Client: The target is a transferase from the Bacteroidota/Chlorobiota group, possibly just one domain of it.

Target sequence: MKRLIPSFIKKLIWQFYLRIKHGRNNKIGRGVVFSKDFISGNNCKIGENTIIGTGVRIGNNVKIGSNCRLEKIEIDDNSHIEGGVIISGFGGGYITIGKECYIGINNILDRSNTITIGDFVHIAGPSTGIWTHSSAGMCLNSIPLADKTEDYRPTSPVFIESNAYIGGNCTIYPGVTIGHHSIVAPNSAVSKDVEPWTMVGGVPAKVIKSLKIKTDAE

Starting minibinder: SKDGYYSTDGGDDNDAYIDFMADAFTEKELLEFKDMAMKKYKNNKEALEYIQELYDEAMRRKQ

Folding the sequences together gives this model.
């Protein structure tokens, strides 16, 4: 081929590939880089310059914003990941996000251990971090960064149960469970489990009120 | 691509696109692409010739 491939042919090659190797009616923006193991359902959209690393699977009607850095994650049907969401971490953790979830802009998910997010969960942005490890033990004990042992860098999973809401600018500590139908107010640092039907907030987060509906007969 | 990733921003490198086609499509899928593309541009002789050349080159690289 001595002439440059015309732009309309380049577009046709790419559209055909997407149609036969992925689900139907998917739209992928300019500058997206994705691993060959990427699996998607139908009617998905991926924004410009997002990087899809290894181990990414998404269901139907999933929207992923621009400038995301994703890996080792499964995202179920009708969930939205806003722009600038970054998955980080050193361990072998995996992230699962259920149906009808919303992950807000510029949030960080640390997959050093497992993060499990149920259905109908909203994590507002910006700047909420879900952390599954801490290196505090390393610095307190003068452990060199090059030390590959994990004795001073523990990991613990995070669980966010269905119908929970987490505000922006929150820090969720390793090992925390956020109970179903709970609310974490914006700007909170959550170091302890949140009971279902409970609103918490602050630094450190404390119970603000019960969200259970009560009746006089009960 | 050799690094296990694909990119939607291919630039002006003909060999990059042809290598992508040879790697990403089976022989059957390459034929399906050709047939679909030729049907879409059936009234454009230059496009038909280019599509045939592209198909032939991609098939050659699969060998």

Consultant: All structures and binding outcomes here are computational predictions, not measurements.

Client: What is the expected affinity change for the binder variant Tyr17→Glu/Phe25→Trp?

Consultant: A decrease. In the binder's first helix, Glu17 keeps the tyrosine's contact with target Ile5 and hydrogen-bonds to target Trp14, but no longer rests against target Lys10. In the following loop, Trp25 covers target Phe16, Tyr17 and Ile20, as phenylalanine does, and also reaches Ile13. Putting a charge beside this hydrophobic surface may be the cost, though either mutation could be responsible. Neither is kept.

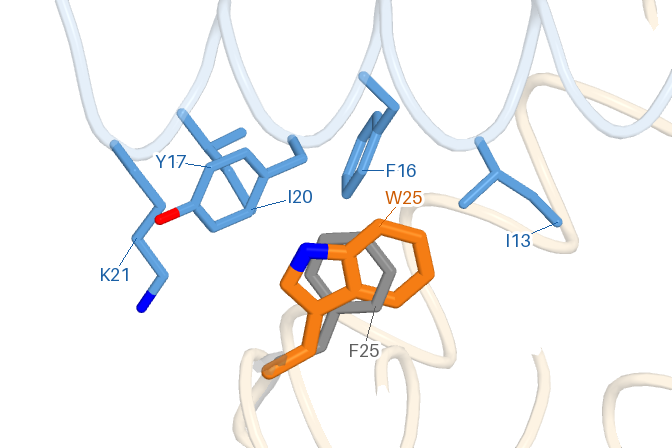
Phe25→Trp beside target Ile13, Phe16, Tyr17 and Ile20, with the old side chain gray, the new one orange and target residues blue. The close-ups each come from a single predicted structure, whose polar contacts are dashed; only those that persist from model to model count as bonds in the text.

Client: Classify Tyr6→Glu/Asn14→Asp as affinity-enhancing, affinity-reducing or neutral.

Consultant: Strongly affinity-reducing, by prediction. Tyr6, on the binder's strand, pairs its backbone with target Phe34 and lies against target Tyr17, Phe34 and Lys36. Binder Asn14 hydrogen-bonds to the backbone of target Arg3 and Ile5. The variant has no reliable modelled placement, so its contacts are unknown. Losing an aromatic ring and an amide hydrogen-bond donor could both hurt. The starting design stays.

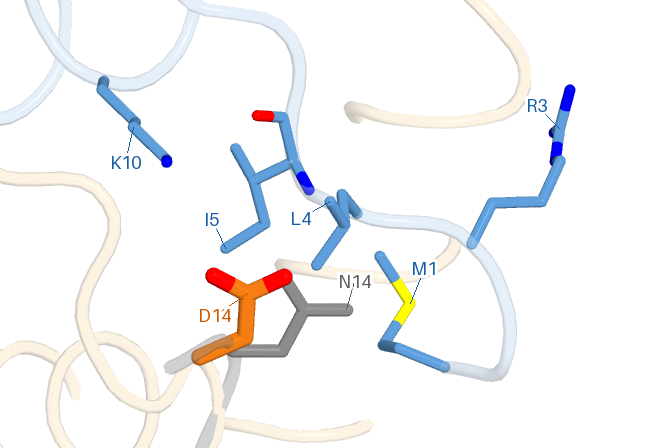
Asn14→Asp, overlaid on the earlier design's pose, near target Arg3, Leu4 and Ile5.

Client: How does Ala24→Trp look for binding?

Consultant: Poor: predicted binding deteriorates. Ala24, at the end of the binder's first helix, sits against target Tyr17, with a backbone hydrogen bond to target Lys21. Tryptophan loses that bond and extends to target Phe34, Ser35 and Lys36, while binder Tyr6 loses touch with target Tyr17 and Lys36. The large ring seems to compete for space Tyr6 already fills, and it is dropped.

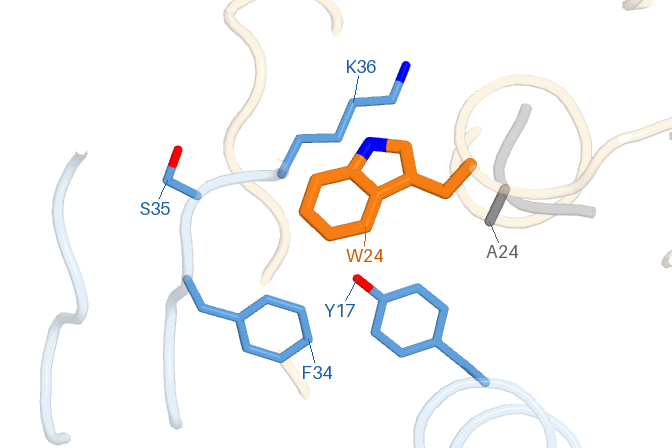
Ala24→Trp with target Tyr17, Phe34, Ser35 and Lys36.

Client: After Glu32→Thr, how well does this binder bind?

Consultant: Probably about as well as before, according to the prediction. Both side chains lean on target Phe16 from the binder's second helix, which suggests that this contact needs neither glutamate's charge nor its length. Glu32 stays.

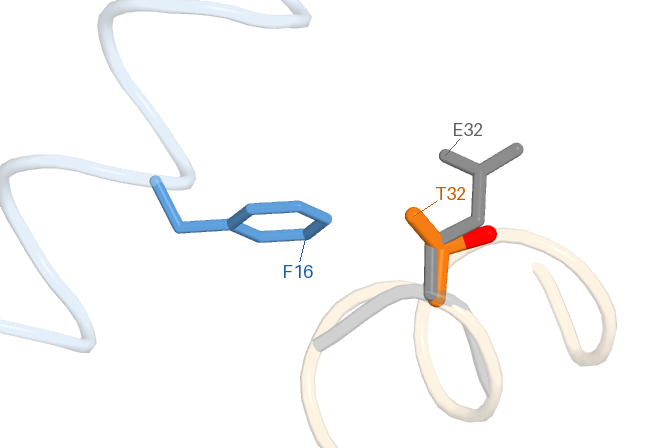
Glu32→Thr next to target Phe16.

Client: What affinity change is expected for Asn14→Leu/Tyr50→Val?

Consultant: A large increase. Binder Leu14 gives up asparagine's side-chain hydrogen bonds, but nestles against target Arg3 and Ile5 and bonds backbone to backbone with Arg3. In the third helix, Val50 keeps the tyrosine's contacts with target Pro6 and Ile9 while releasing Met1, Arg3 and Leu4. Binder Asp12 gains a backbone bond to target Ile5, and binder Tyr17 gains contact with target Ile13 and a hydrogen bond to Trp14.

The target's N-terminal segment may settle more comfortably against these nonpolar side chains, even though Met1 loses its other contacts too. The credit can't be divided between the mutations. Both are carried forward in the best design so far.

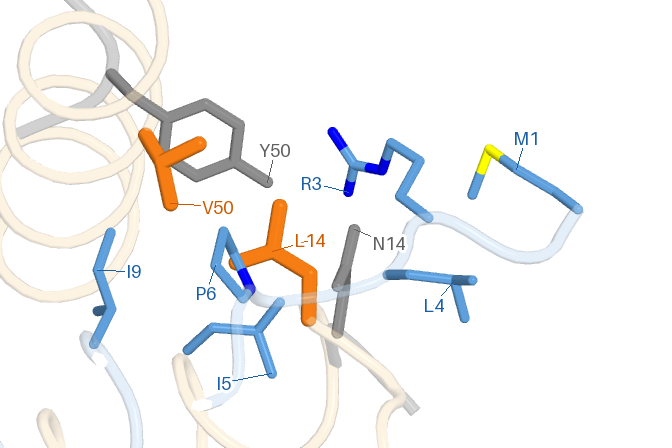
Asn14→Leu and Tyr50→Val around target Arg3, Ile5, Pro6 and Ile9.

Client: On that design, would you class Thr8→Val as enhancing, reducing or neutral?

Consultant: Reducing, in the prediction. Thr8, in the loop after the binder's strand, hydrogen-bonds to the backbone of target Gly29, Gly31 and Val32. Valine has a similar shape but no hydroxyl. It keeps the backbone pairing with Val32 and touches Val32 and Phe34, but the side-chain bonds disappear. That polar network appears to be worth more than the new hydrophobic contact, so Thr8 stays.

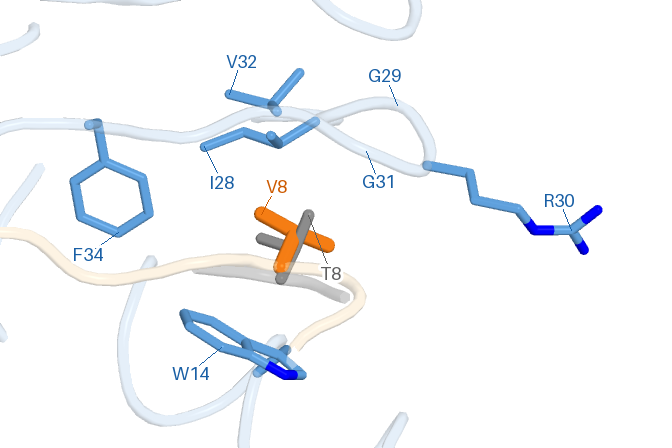
Thr8→Val with target Trp14, Gly29, Gly31, Val32 and Phe34.

Client: How does Ala24→Trp look when added to the best design so far?

Consultant: Very poor: modelled binding falls sharply. Tryptophan again spreads from target Tyr17 to Phe34, Ser35 and Lys36, this time keeping the backbone bond to Lys21. Binder Tyr6 now loses its packing against target Tyr17, Phe34 and Lys36 alike. Displacement of Tyr6 is common to both backgrounds, making crowding the likely explanation. Ala24 stays.

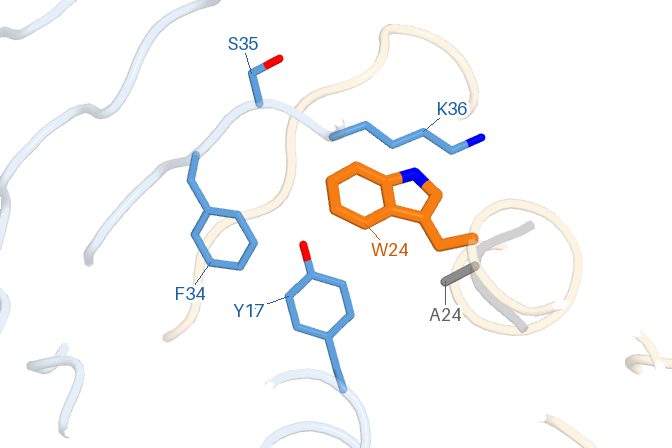
Ala24→Trp among target Tyr17, Phe34, Ser35 and Lys36.

Client: After Gly4→Ser/Asp23→Arg, how well does it bind?

Consultant: Much less well, the prediction says. Ser4, just before the binder's strand, preserves glycine's backbone bond with target Lys36. Asp23, in the first helix, forms a salt bridge with that same lysine, whereas Arg23 finds no lasting partner. Binder Gly11 also loses its bond to target Lys10. Reversing the charge beside Lys36 is the natural suspect, although serine may contribute. Both are discarded.

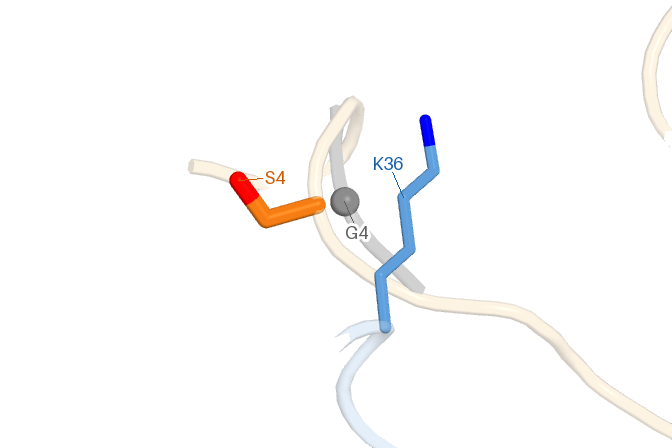
Gly4→Ser beside target Lys36.

Client: What is the expected affinity change for Tyr6→Ala/Ala24→Ile?

Consultant: A large decrease. Binder Ala6 still pairs with target Phe34 and touches Trp14, but it can't reach target Tyr17 or Lys36 as tyrosine does. Binder Ile24 keeps alanine's contacts and adds packing against target Lys21. Contacts shift elsewhere too, with binder Thr8 leaving target Trp14. A bigger residue at position 24 apparently can't make up for the missing ring, and may itself be a burden. Neither is retained.

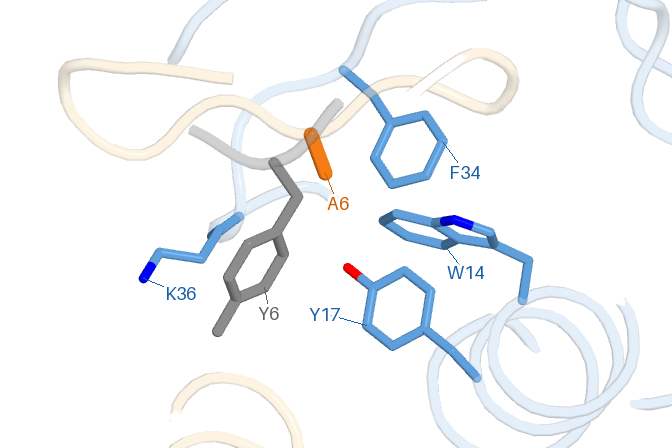
Tyr6→Ala with target Trp14, Tyr17, Phe34 and Lys36.

Client: Classify Asp9→Ser/Phe33→Glu for me.

Consultant: Predicted to be strongly affinity-reducing. Binder Asp9 touches target Gly31 from a loop, while Phe33, in the second helix, sits against target Leu12, Ile13 and Phe16. No dependable pose emerges for the variant. A carboxylate is costly to bury in such a greasy patch, so I suspect Glu33, but the pair doesn't isolate it. Both are dropped.

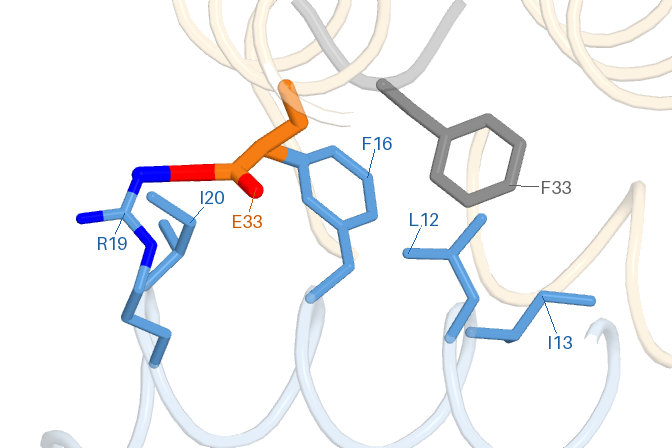
Phe33→Glu near target Leu12, Ile13 and Phe16.

Client: How does Asp9→Asn/Leu14→Thr look?

Consultant: Unfavorable, with weaker predicted binding. Binder Asn9 only grazes target Gly31. Thr14 touches target Met1 and Ile5, and hydrogen-bonds to the Arg3 backbone through its side chain instead of its own backbone. Binder Asp12 loses its bond to target Ile5, and binder Tyr17 leaves target Ile13. Those contacts arrive with Asn14→Leu/Tyr50→Val, so leucine may help support them, though Asn9 clouds the comparison. The best design so far is unchanged.

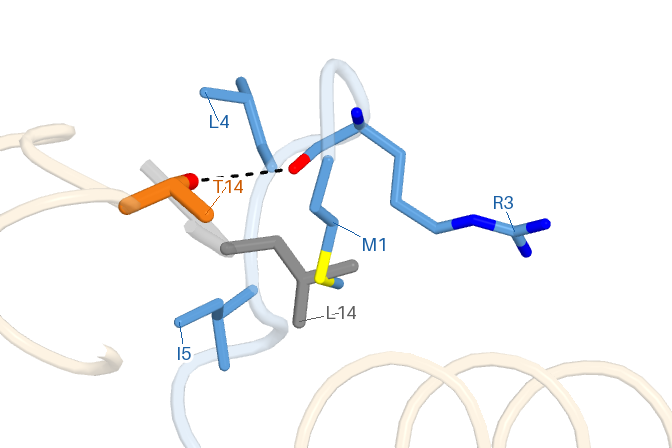
Leu14→Thr with target Met1, Arg3, Leu4 and Ile5.

Client: After Phe33→Leu/Ala47→Ile, how well does the binder hold on?

Consultant: It is expected to bind far less well. Leu33 reaches only target Phe16, giving up Leu12 and Ile13. In the third helix, Ile47 touches target Phe8 just as alanine does, while binder Tyr41 loses target Leu12 and Val50 loses target Pro6. Leucine may underfill its site, or isoleucine may wedge the helices away from the target. Neither is kept.

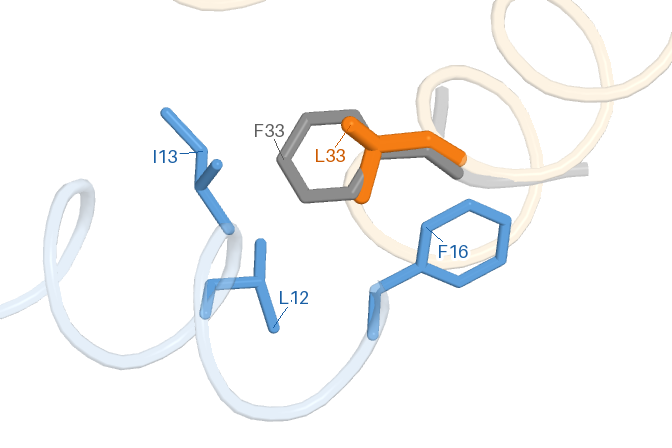
Phe33→Leu facing target Leu12, Ile13 and Phe16.

Client: What change in affinity is expected from Asp23→Asn/Leu54→Gln?

Consultant: A steep decrease. Asn23 lacks the charge that pairs with target Lys36, and Gln54 puts a polar amide where the third helix's leucine meets target Ile5. The variant can't be placed with confidence, so these explanations rest on the earlier contacts, and either could apply. Asp23 and Leu54 stay.

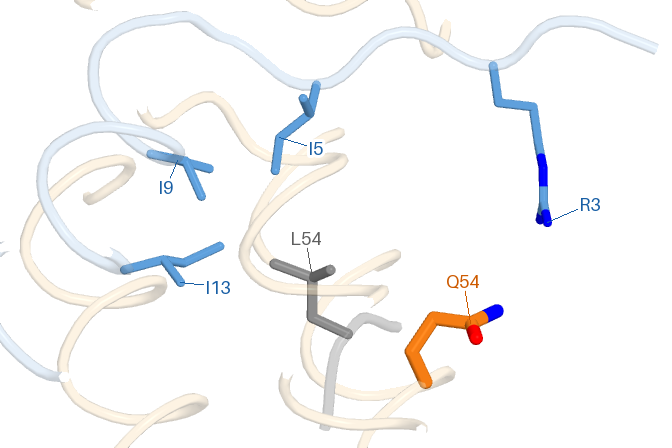
Leu54→Gln, overlaid on the earlier design's pose, near target Ile5, Ile9 and Ile13.

Client: Is Asp3→Ser affinity-enhancing, affinity-reducing or neutral?

Consultant: Neutral, as computed. Neither side chain makes a persistent contact with the target from the binder's N-terminal loop, which probably explains the indifference. Asp3 stays.

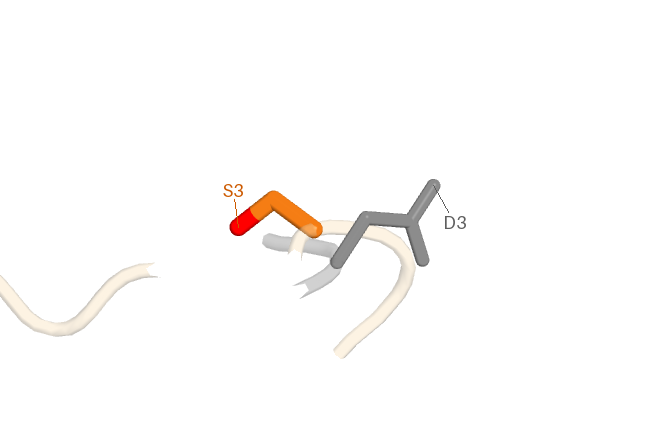
Asp3→Ser, with no target residue near enough to be drawn.

Client: How does Tyr5→Arg look for binding?

Consultant: Very poor, with a large predicted loss. From the binder's strand, Tyr5 covers target Val33, Phe34, Ser35 and Gly53. Arginine retains only Val33 and Phe34, and binder Thr8 also slips off target Ile28. A flat ring seems to suit this uncharged surface better than a flexible, charged chain. Tyr5 stays.

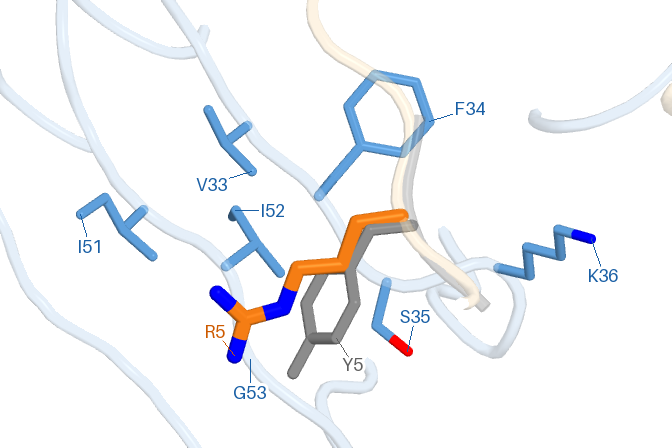
Tyr5→Arg with target Val33, Phe34, Ser35 and Gly53.

Client: After Asp23→Trp, how well does it bind?

Consultant: Far less well, by prediction. Tryptophan lies against target Lys36 but can't form aspartate's salt bridge, and binder Tyr6 loses contact with target Tyr17. This single mutation shows that position 23 matters on its own. Bulk may play a part, but the arginine, asparagine and tryptophan variants all lack the negative charge and all fare badly, which points to the salt bridge. Asp23 stays.

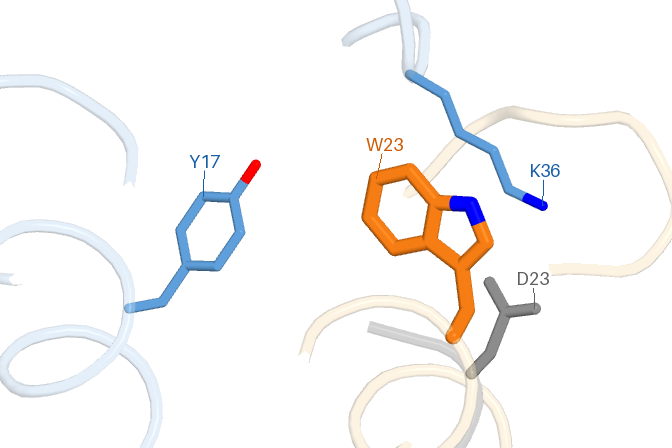
Asp23→Trp near target Tyr17 and Lys36.

Client: What is the expected affinity change for Gly10→Leu?

Consultant: A large increase. Gly10, in the loop before the binder's first helix, has no stable target contact. Leucine just brushes target Trp14, while binder Tyr17 loses its hydrogen bond and packing with that tryptophan. These contacts don't explain the gain. Leucine might restrict a flexible loop, but that is conjecture. The mutation is kept.

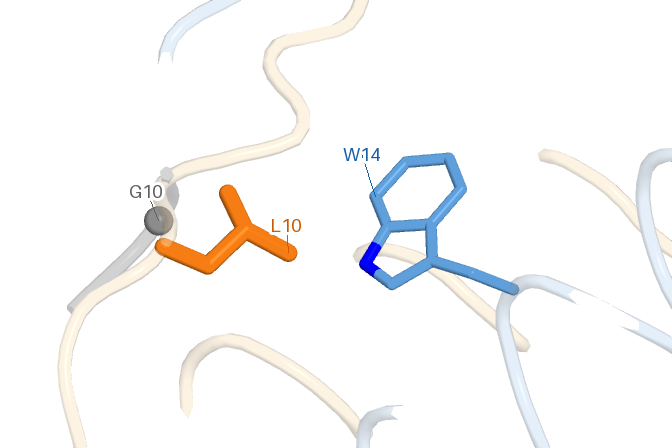
Gly10→Leu beside target Trp14.

Client: Which design is best overall?

Consultant: The one carrying Gly10→Leu/Asn14→Leu/Tyr50→Val. It has a confidently modelled interface and is predicted to bind far better than the starting design.

Final sequence: SKDGYYSTDLGDDLDAYIDFMADAFTEKELLEFKDMAMKKYKNNKEALEVIQELYDEAMRRKQ

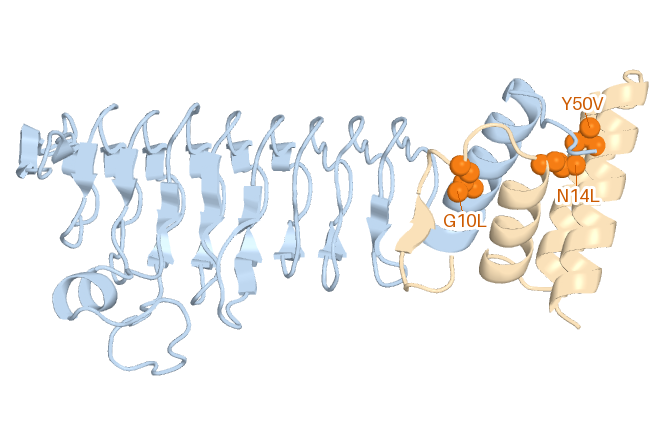
The final complex, with the target pale blue, the binder pale orange and side chains that differ from the start as orange spheres.

Client: What does this target want from a binder?

Consultant: Along target residues 29 to 36, the predictions favor a paired strand with aromatic rings at binder positions 5 and 6, followed by a hydroxyl at 8 to bond with the target's backbone. Target Lys36 is best met by a negative charge at binder position 23, with a small residue at 24 leaving room for Tyr6.

Against the target's hydrophobic N-terminal helical face, they favor keeping binder Tyr17, Phe25, Phe33, Ala47 and Leu54, although those positions change only in paired mutations. Phe20, Met21, Met36 and Tyr41 also line that face but are untested. Leu14 and Val50 are favored together near the target's N-terminus, and Leu10 helps for reasons that remain unclear. Binder positions 3 and 32 tolerate the small polar replacements tried.

The predictions argue against putting charges on the hydrophobic patches, removing the Thr8 hydroxyl or the Asp23 charge, and adding bulk that displaces a well-placed neighbor.